A leucine on a short helix, with a tyrosine next door and two acidic residues just beyond, is the landmark of this site on the target, an iron-sulfur cluster biosynthesis family protein. The binder is an 83-residue helical minibinder. Every structure and effect here comes from a computational prediction of the interface, not from measurement.

Target sequence: MKIVWSPDAVQELRARYGSDIEAFRLVYDTEGCGCAVNGVPALWAVTESAPGEIRADSEPFVLWHDPRHALYFDETLRIDFRADTNSFRLASDNQIYTSRMVLADRREQAEPAAR

Starting binder: SMRERYARIRREMEEKVEREASTEKVKEAVGYFIEAIFSELLYGDRRGFEENRARSAEVFLSMPKAERAEARRFIRLLLRLLQ

Predicted starting complex, target first:
């Protein structure tokens, strides 16, 4: 899997998550709405991989994904930001997966446990 | 009925894969995915869906790029027929 991030997408993600943001996870939710056929993609800001995830070919961000979802996506995916709709689009040369990709911040809280 | 439609689509896809897939690994990867999808759609078998999808992905990732592209074309067709 290869991820192509548009310059506008990179700029917007850095604006939302900080200039030091390094990594994301492509989530594909097949549980909502009984959607074994039509999963819902989402992009999560993360600090580390989860068990079983593999790294996509992606610059400038690291992108983690679940190989169990690989068959749903074409080999090369584009992540664009659309300022007119204030939304992220996930697409390939063959199809649009979503024009309004869900974003979430799932980065681990870095503060030490307070007593 | 929707069940009859799903059964027809499943049969058509299985026949197409058997006839047209270039390698046994493509047949296996797509076959597991077909089983996964219809476990959910025909029988509500969520565990069968997850298990067969995991088996499909395992075979898929073991294949060369050209075979992965072929398997994706079958999967894309299946998913479009089900929409």
């Amino acid at each position: 899997m290869k991820i192509v991030w548009s310059p506008d997408a990179v700029q917007e993600l850095r604006a939302r998550y900080g200039s030091d943001i390094e990594a994301f996870r492509l989530v594909y939710d097949t549980e909502g709405c009984g959607c074994a056929v039509n999963g819902v993609p989402a992009l999560w800001a993360v600090t580390e991989s989860a068990p079983g995830e593999i790294r996509a070919d992606s610059e400038p961000f690291v992108l983690w994904h679940d190989p169990r979802h690989a068959l749903y996506f074409d080999e090369t995916l584009r992540i664009d930001f659309r300022a007119d709709t204030n939304s992220f689009r996930l697409a390939s040369d063959n199809q649009i997966y979503t024009s309004r990709m869900v974003l979430a911040d799932r980065r681990e809280q870095a503060e030490p446990a307070a007593r | 009925s929707m069940r009859e439609r799903y059964a027809r689509i499943r049969r058509e896809m299985e026949e197409k894969v058997e006839r047209e897939a270039s390698t046994e690994k493509v047949k296996e990867a797509v076959g597991y995915f077909i089983e996964a999808i219809f476990s959910e759609l025909l029988y509500g078998d969520r565990r069968g869906f997850e298990e067969n999808r995991a088996r499909s992905a395992e075979v898929f990732l073991s294949m060369p790029k050209a075979e992965r592209a072929e398997a994706r074309r079958f999967i894309r067709l299946l998913l479009r027929l089900l929409q």

Each mutant is built on, and compared with, the parent sequence, meaning the best design so far. Mutations are always in the binder.

F60Y adds a hydroxyl to a helix 3 phenylalanine that rests against target A70 and L71. The mutant performs about the same in silico, so the parent sequence stays. The tyrosine keeps both contacts and hydrogen bonds to target E75, while binder R72 loses its hydrogen bond to the backbone of target F73. Gain and loss may simply cancel.

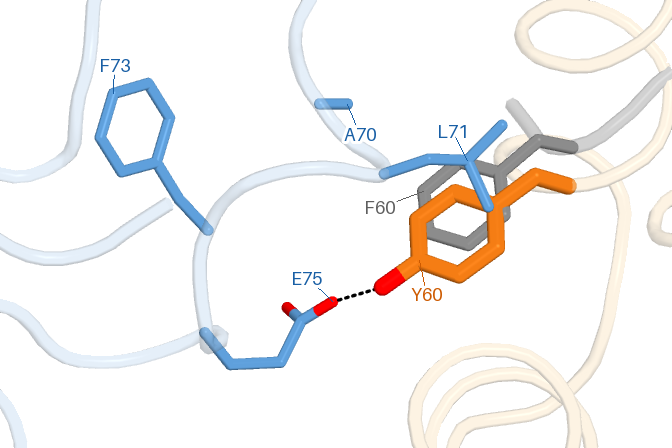
F60Y with target A70, L71, F73 and E75, showing the old side chain in gray, the new one in orange and target residues in blue. Each close-up shows one of several predicted models, with close polar atoms joined by dashes; the description keeps to bonds found in a majority of the models.

F33A removes a helix 2 ring that lies against target L71 and Y72. This is a poorer predicted binder. It has no reliable modelled placement, but a methyl group probably leaves much of that hydrophobic pair uncovered.

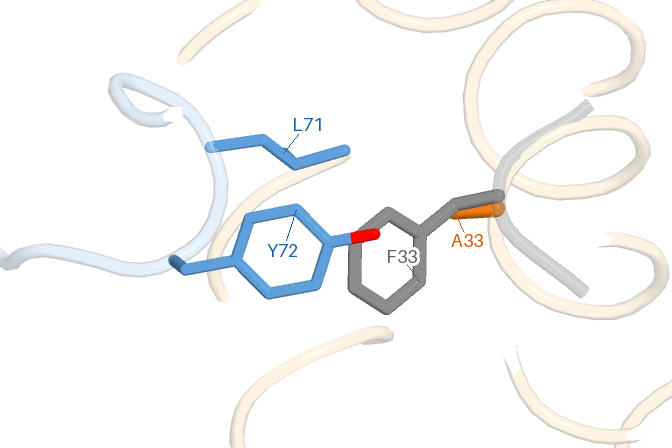
F33A beside target L71 and Y72.

F33S replaces the same ring with a small polar side chain. It also underperforms in silico, again without a trustworthy pose. Both results suggest that target L71 and Y72 need nonpolar bulk opposite them.

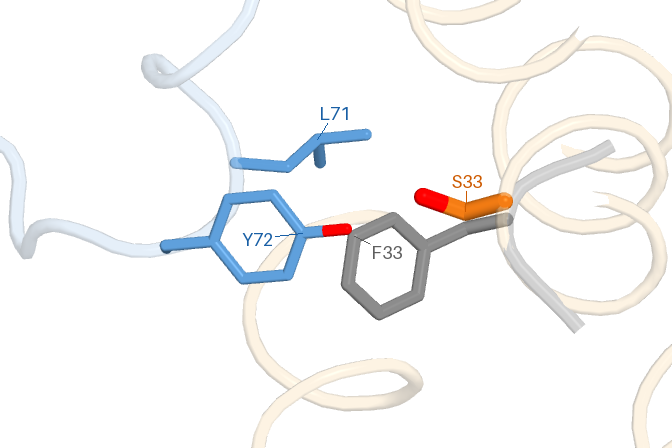
F33S beside target L71 and Y72.

A57Q lengthens a helix 3 alanine that sits against target R68. The mutant is expected to be a much weaker binder. Its docking is uncertain, though a plausible reason is that the helices approach too closely to admit glutamine.

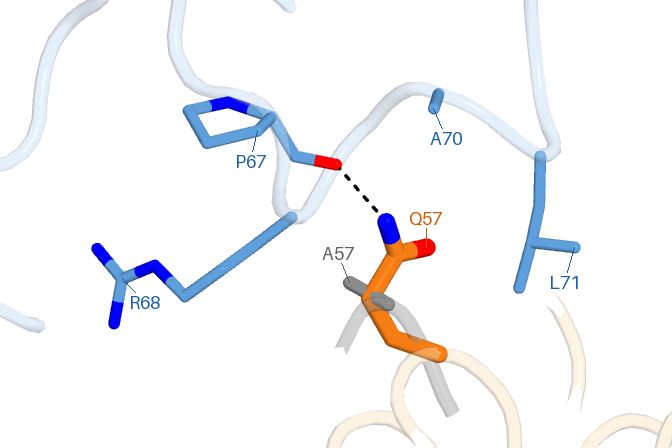
A57Q with target P67, R68, A70 and L71.

A57Y and F60L together change that alanine and the ring over target A70 and L71. The pair underperforms in silico and yields no dependable complex. Crowding at 57 and reduced coverage at 60 are both possible, and this mutant cannot separate them.

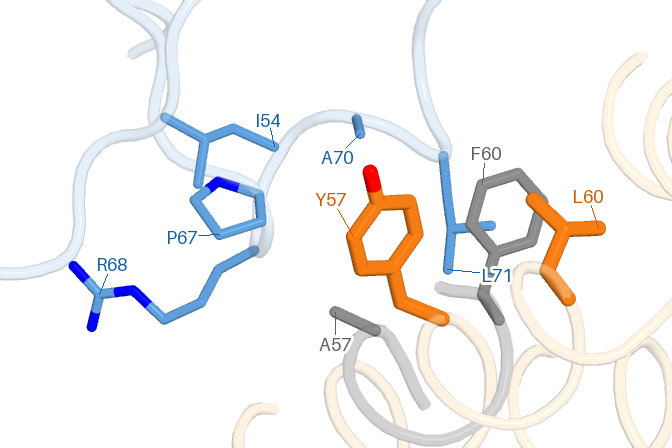
A57Y and F60L with target I54, P67, R68, A70 and L71.

L41I and L61K alter two leucines, which touch target V37 and P67 respectively. The result is a far poorer predicted binder, with no settled binding geometry. Isoleucine branches closer to the backbone and lysine brings charge to a nonpolar contact, so either could disturb the fit.

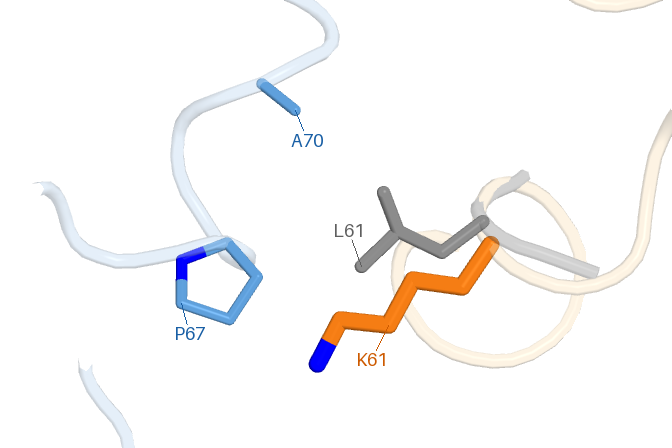
L61K, overlaid on the parent's pose, near target P67 and A70.

R46E reverses the charge of an arginine that hydrogen bonds to target T30, backbone included, while F60M replaces the ring on target A70 and L71. In silico, this mutant underperforms badly and cannot be placed with confidence. Glutamate cannot donate arginine's hydrogen bonds and methionine lacks the flat ring, so both may contribute.

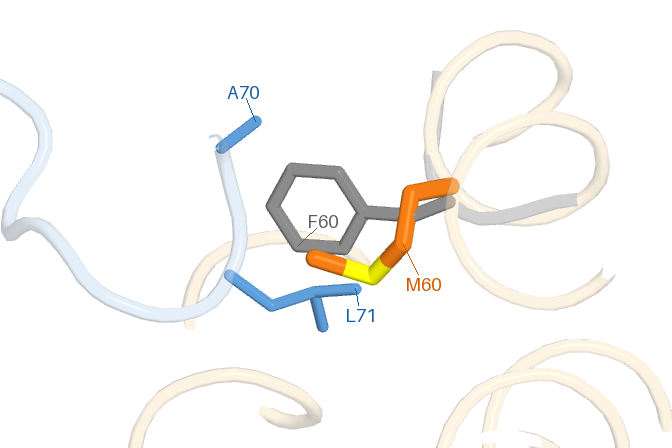
F60M, overlaid on the parent's pose, near target A70 and L71.

R72D changes a helix 4 arginine that hydrogen bonds to the backbone of target F73, lies along D74 and E75, and forms a salt bridge with E75. A much weaker binder is expected. There is no reliable pose to inspect, but a short, negative side chain would presumably lose these interactions and repel the acidic loop.

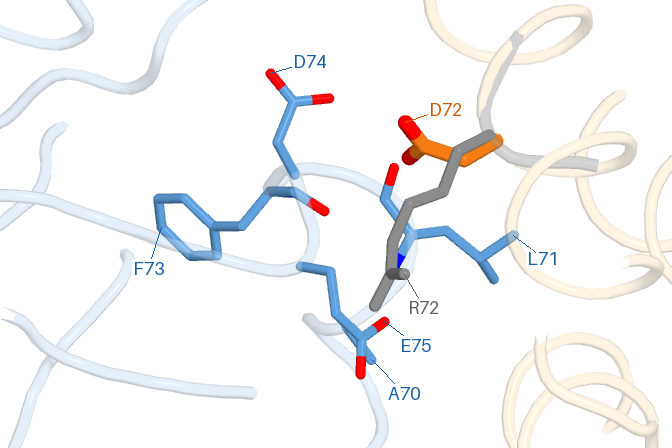
R72D with target A70, L71, F73, D74 and E75.

R55K and R76Q replace a helix 3 arginine with no lasting target contact and a helix 4 arginine that forms a salt bridge with target D74. The mutant is a far better predicted binder and becomes the parent sequence. Binder K55 still makes no steady contact, and Q76 only grazes target L71, Y72 and Q95. Elsewhere, binder R53 gains a hydrogen bond to target Y72, and binder R72 settles against target F73. These contacts do not readily explain so large a gain, and neither mutation can be credited alone.

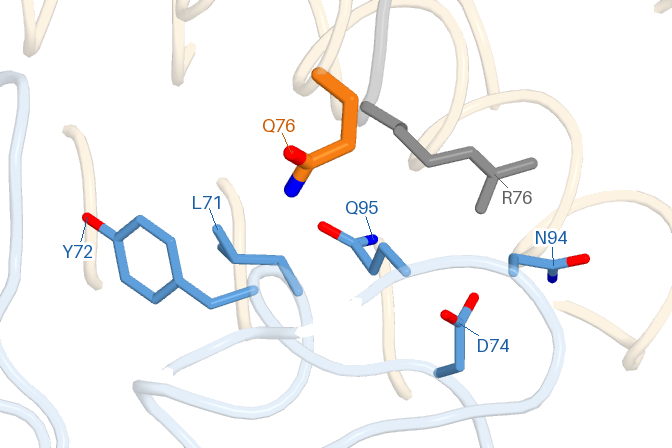
R76Q with target L71, Y72, D74, N94 and Q95.

R46I puts a branched hydrocarbon in place of the arginine that hydrogen bonds to target T30. It underperforms by a wide margin in silico. Isoleucine makes no stable contact with the target, and binder F49 also loses touch with T30, suggesting that the arginine helps hold this edge of the interface together.

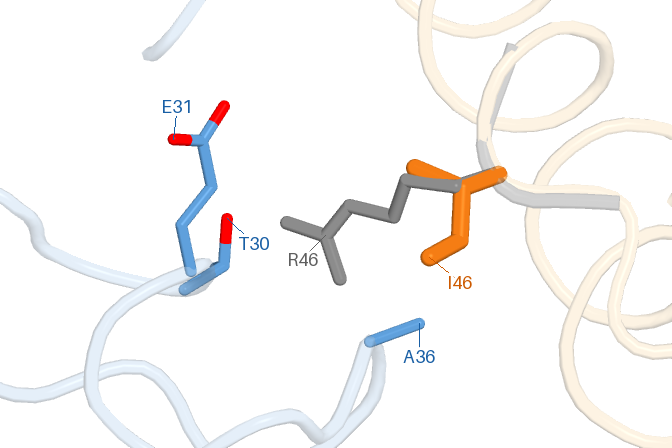
R46I with target T30, E31 and A36.

F60V and L79T shrink the ring on target A70 and L71 and a helix 4 leucine on target V37 and Y72. This combination is expected to be a much weaker binder. V60 reaches only L71, and T79 just brushes target V37 and N38. Other contacts shift too: binder E50 gains a salt bridge with target R68, while binder L41 loses target V37. New polar contacts apparently cannot make up for the thinner hydrophobic packing.

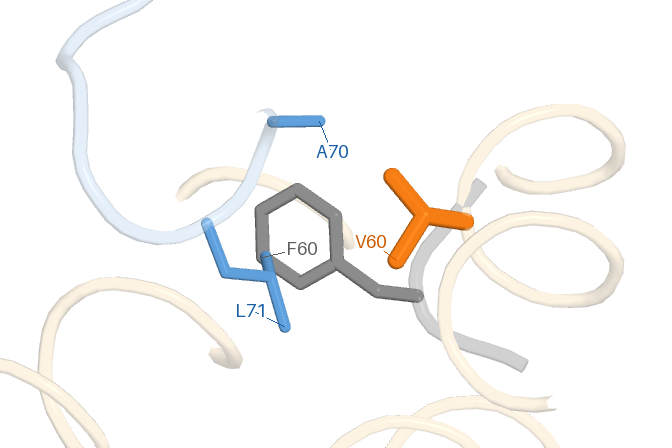
F60V beside target A70 and L71.

R53L changes a helix 3 arginine that hydrogen bonds to target T30 and Y72 and leans on that tyrosine. The mutant outperforms the parent sequence in silico, and the mutation is carried forward. Leucine nestles against target R68, L71 and Y72, while binder A54 now meets target R68 and binder S56 and A57 meet L71. A compact nonpolar residue likely lets the helices fit more closely, and removing a positive charge near target R68 may help.

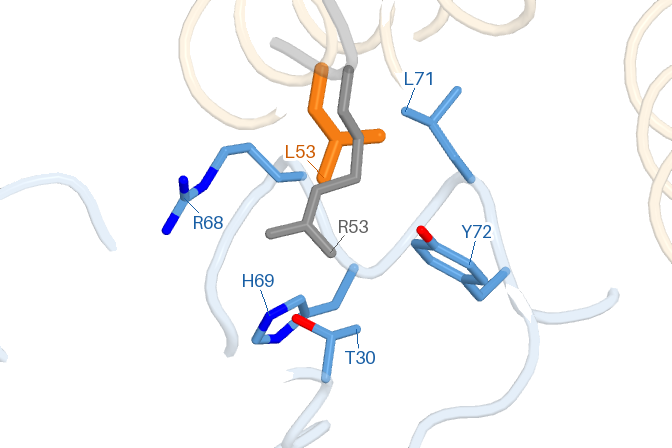
R53L with target T30, R68, H69, L71 and Y72.

L61A trims the leucine that covers target P67. The predicted binder is poorer. Alanine has no steady partner, and binder L53, S56 and A57 all lose target L71, so L61 may help seat this whole stretch of helix 3.

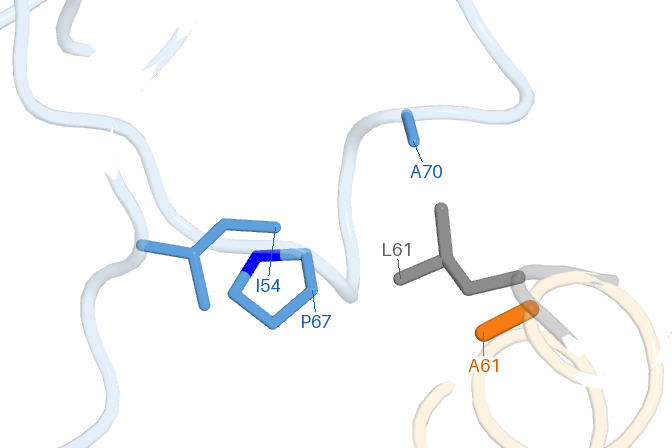
L61A with target I54, P67 and A70.

Q76K replaces a glutamine that, in the current parent sequence, hydrogen bonds to target Q95. This mutant is expected to be a stronger binder and takes over as the parent sequence. Lysine restores the salt bridge with target D74, a likely source of the gain. Charge may not be the whole story, since the original arginine made that bridge too, although the two are never compared on the same background.

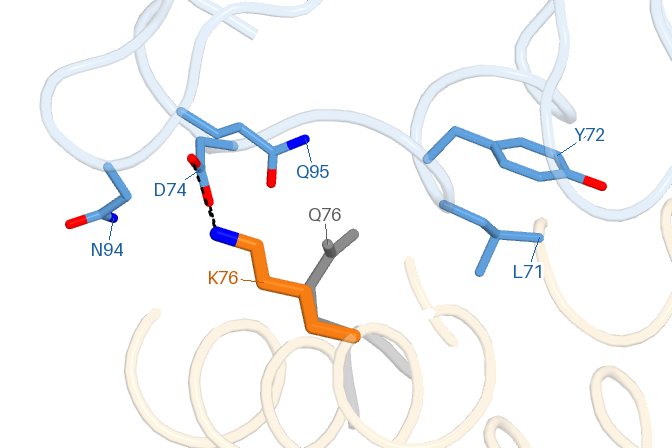
Q76K with target L71, Y72, D74, N94 and Q95.

R46I is now made on this background, where the arginine hydrogen bonds to target T30 and also touches E31. The mutant underperforms in silico. As before, isoleucine finds no steady contact and binder F49 loses T30. Binder E50 is no longer close to the like-charged target E31, but any relief seems too small to compensate.

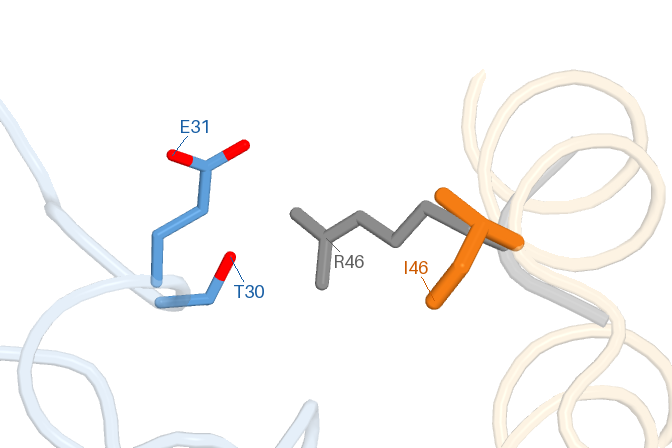
R46I beside target T30 and E31.

F33Y and R46V add a hydroxyl to the ring on target L71 and Y72 and shorten the arginine at target T30 and E31. Together they give a far poorer predicted binder. Y33 keeps L71 but loses Y72, V46 has no lasting contact, and binder E40 and L53 lose target A36 and L71 respectively. Losing the arginine probably costs something, as it does with isoleucine, but the tyrosine's share is unknown.

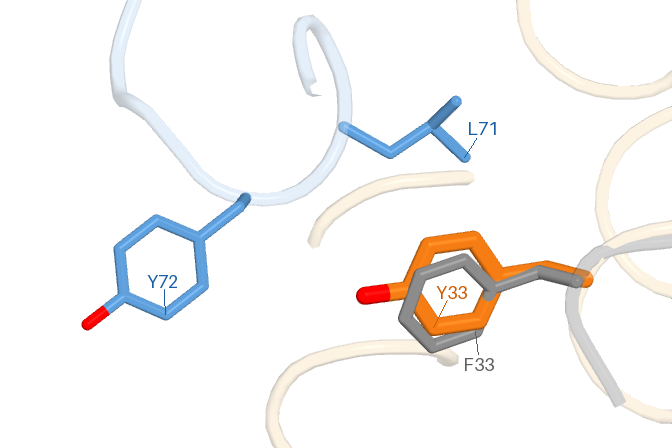
F33Y beside target L71 and Y72.

F60L, on its own, swaps the ring over target A70 and L71 for a smaller aliphatic group. The mutant is expected to be a weaker binder. Leucine holds only L71, and binder A57 and L61 lose target R68 and P67 respectively. An aromatic ring seems necessary to span both A70 and L71, which fits tyrosine being tolerated here.

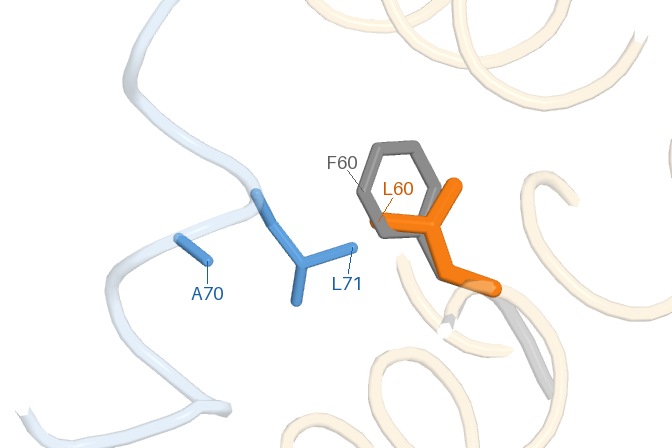
F60L beside target A70 and L71.

The best design overall carries R53L, R55K and R76K, the last reached by way of glutamine. It is a far better predicted binder than the starting design, and its interface is modelled with confidence.

Final binder: SMRERYARIRREMEEKVEREASTEKVKEAVGYFIEAIFSELLYGDRRGFEENLAKSAEVFLSMPKAERAEARRFIKLLLRLLQ

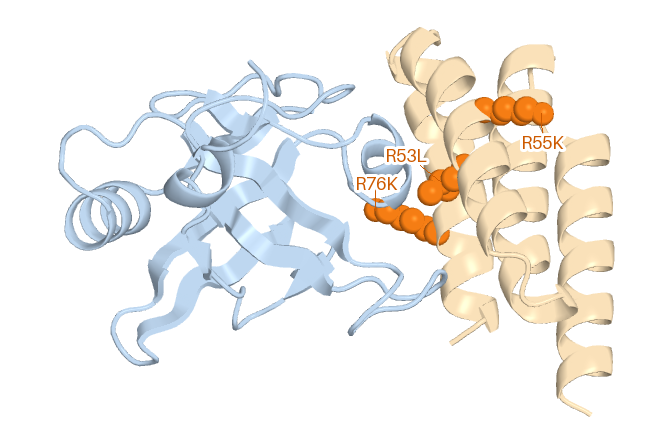
The whole final complex, with the target in pale blue, the binder in pale orange and side chains that differ from the start as orange spheres.

For this target, the predictions favor close hydrophobic packing around its L71 and Y72. On the binder, that means phenylalanine at 33, leucine at 53 and an aromatic ring at 60, with leucine at 61 covering target P67. Alanine at 57 looks safer than anything bulky. Binder L41 and L79, both on target V37, are reasonable to keep, though each is changed only alongside another mutation.

At the edges, the predictions favor long, positive binder side chains: arginine at 46 to hydrogen bond with target T30, arginine at 72 for the target loop from F73 to E75, and lysine at 76 to pair with target D74. They disfavor shrinking the central hydrophobic residues, facing the acidic loop with a negative charge, and trading the hydrogen bonds of binder R46 for a short nonpolar side chain.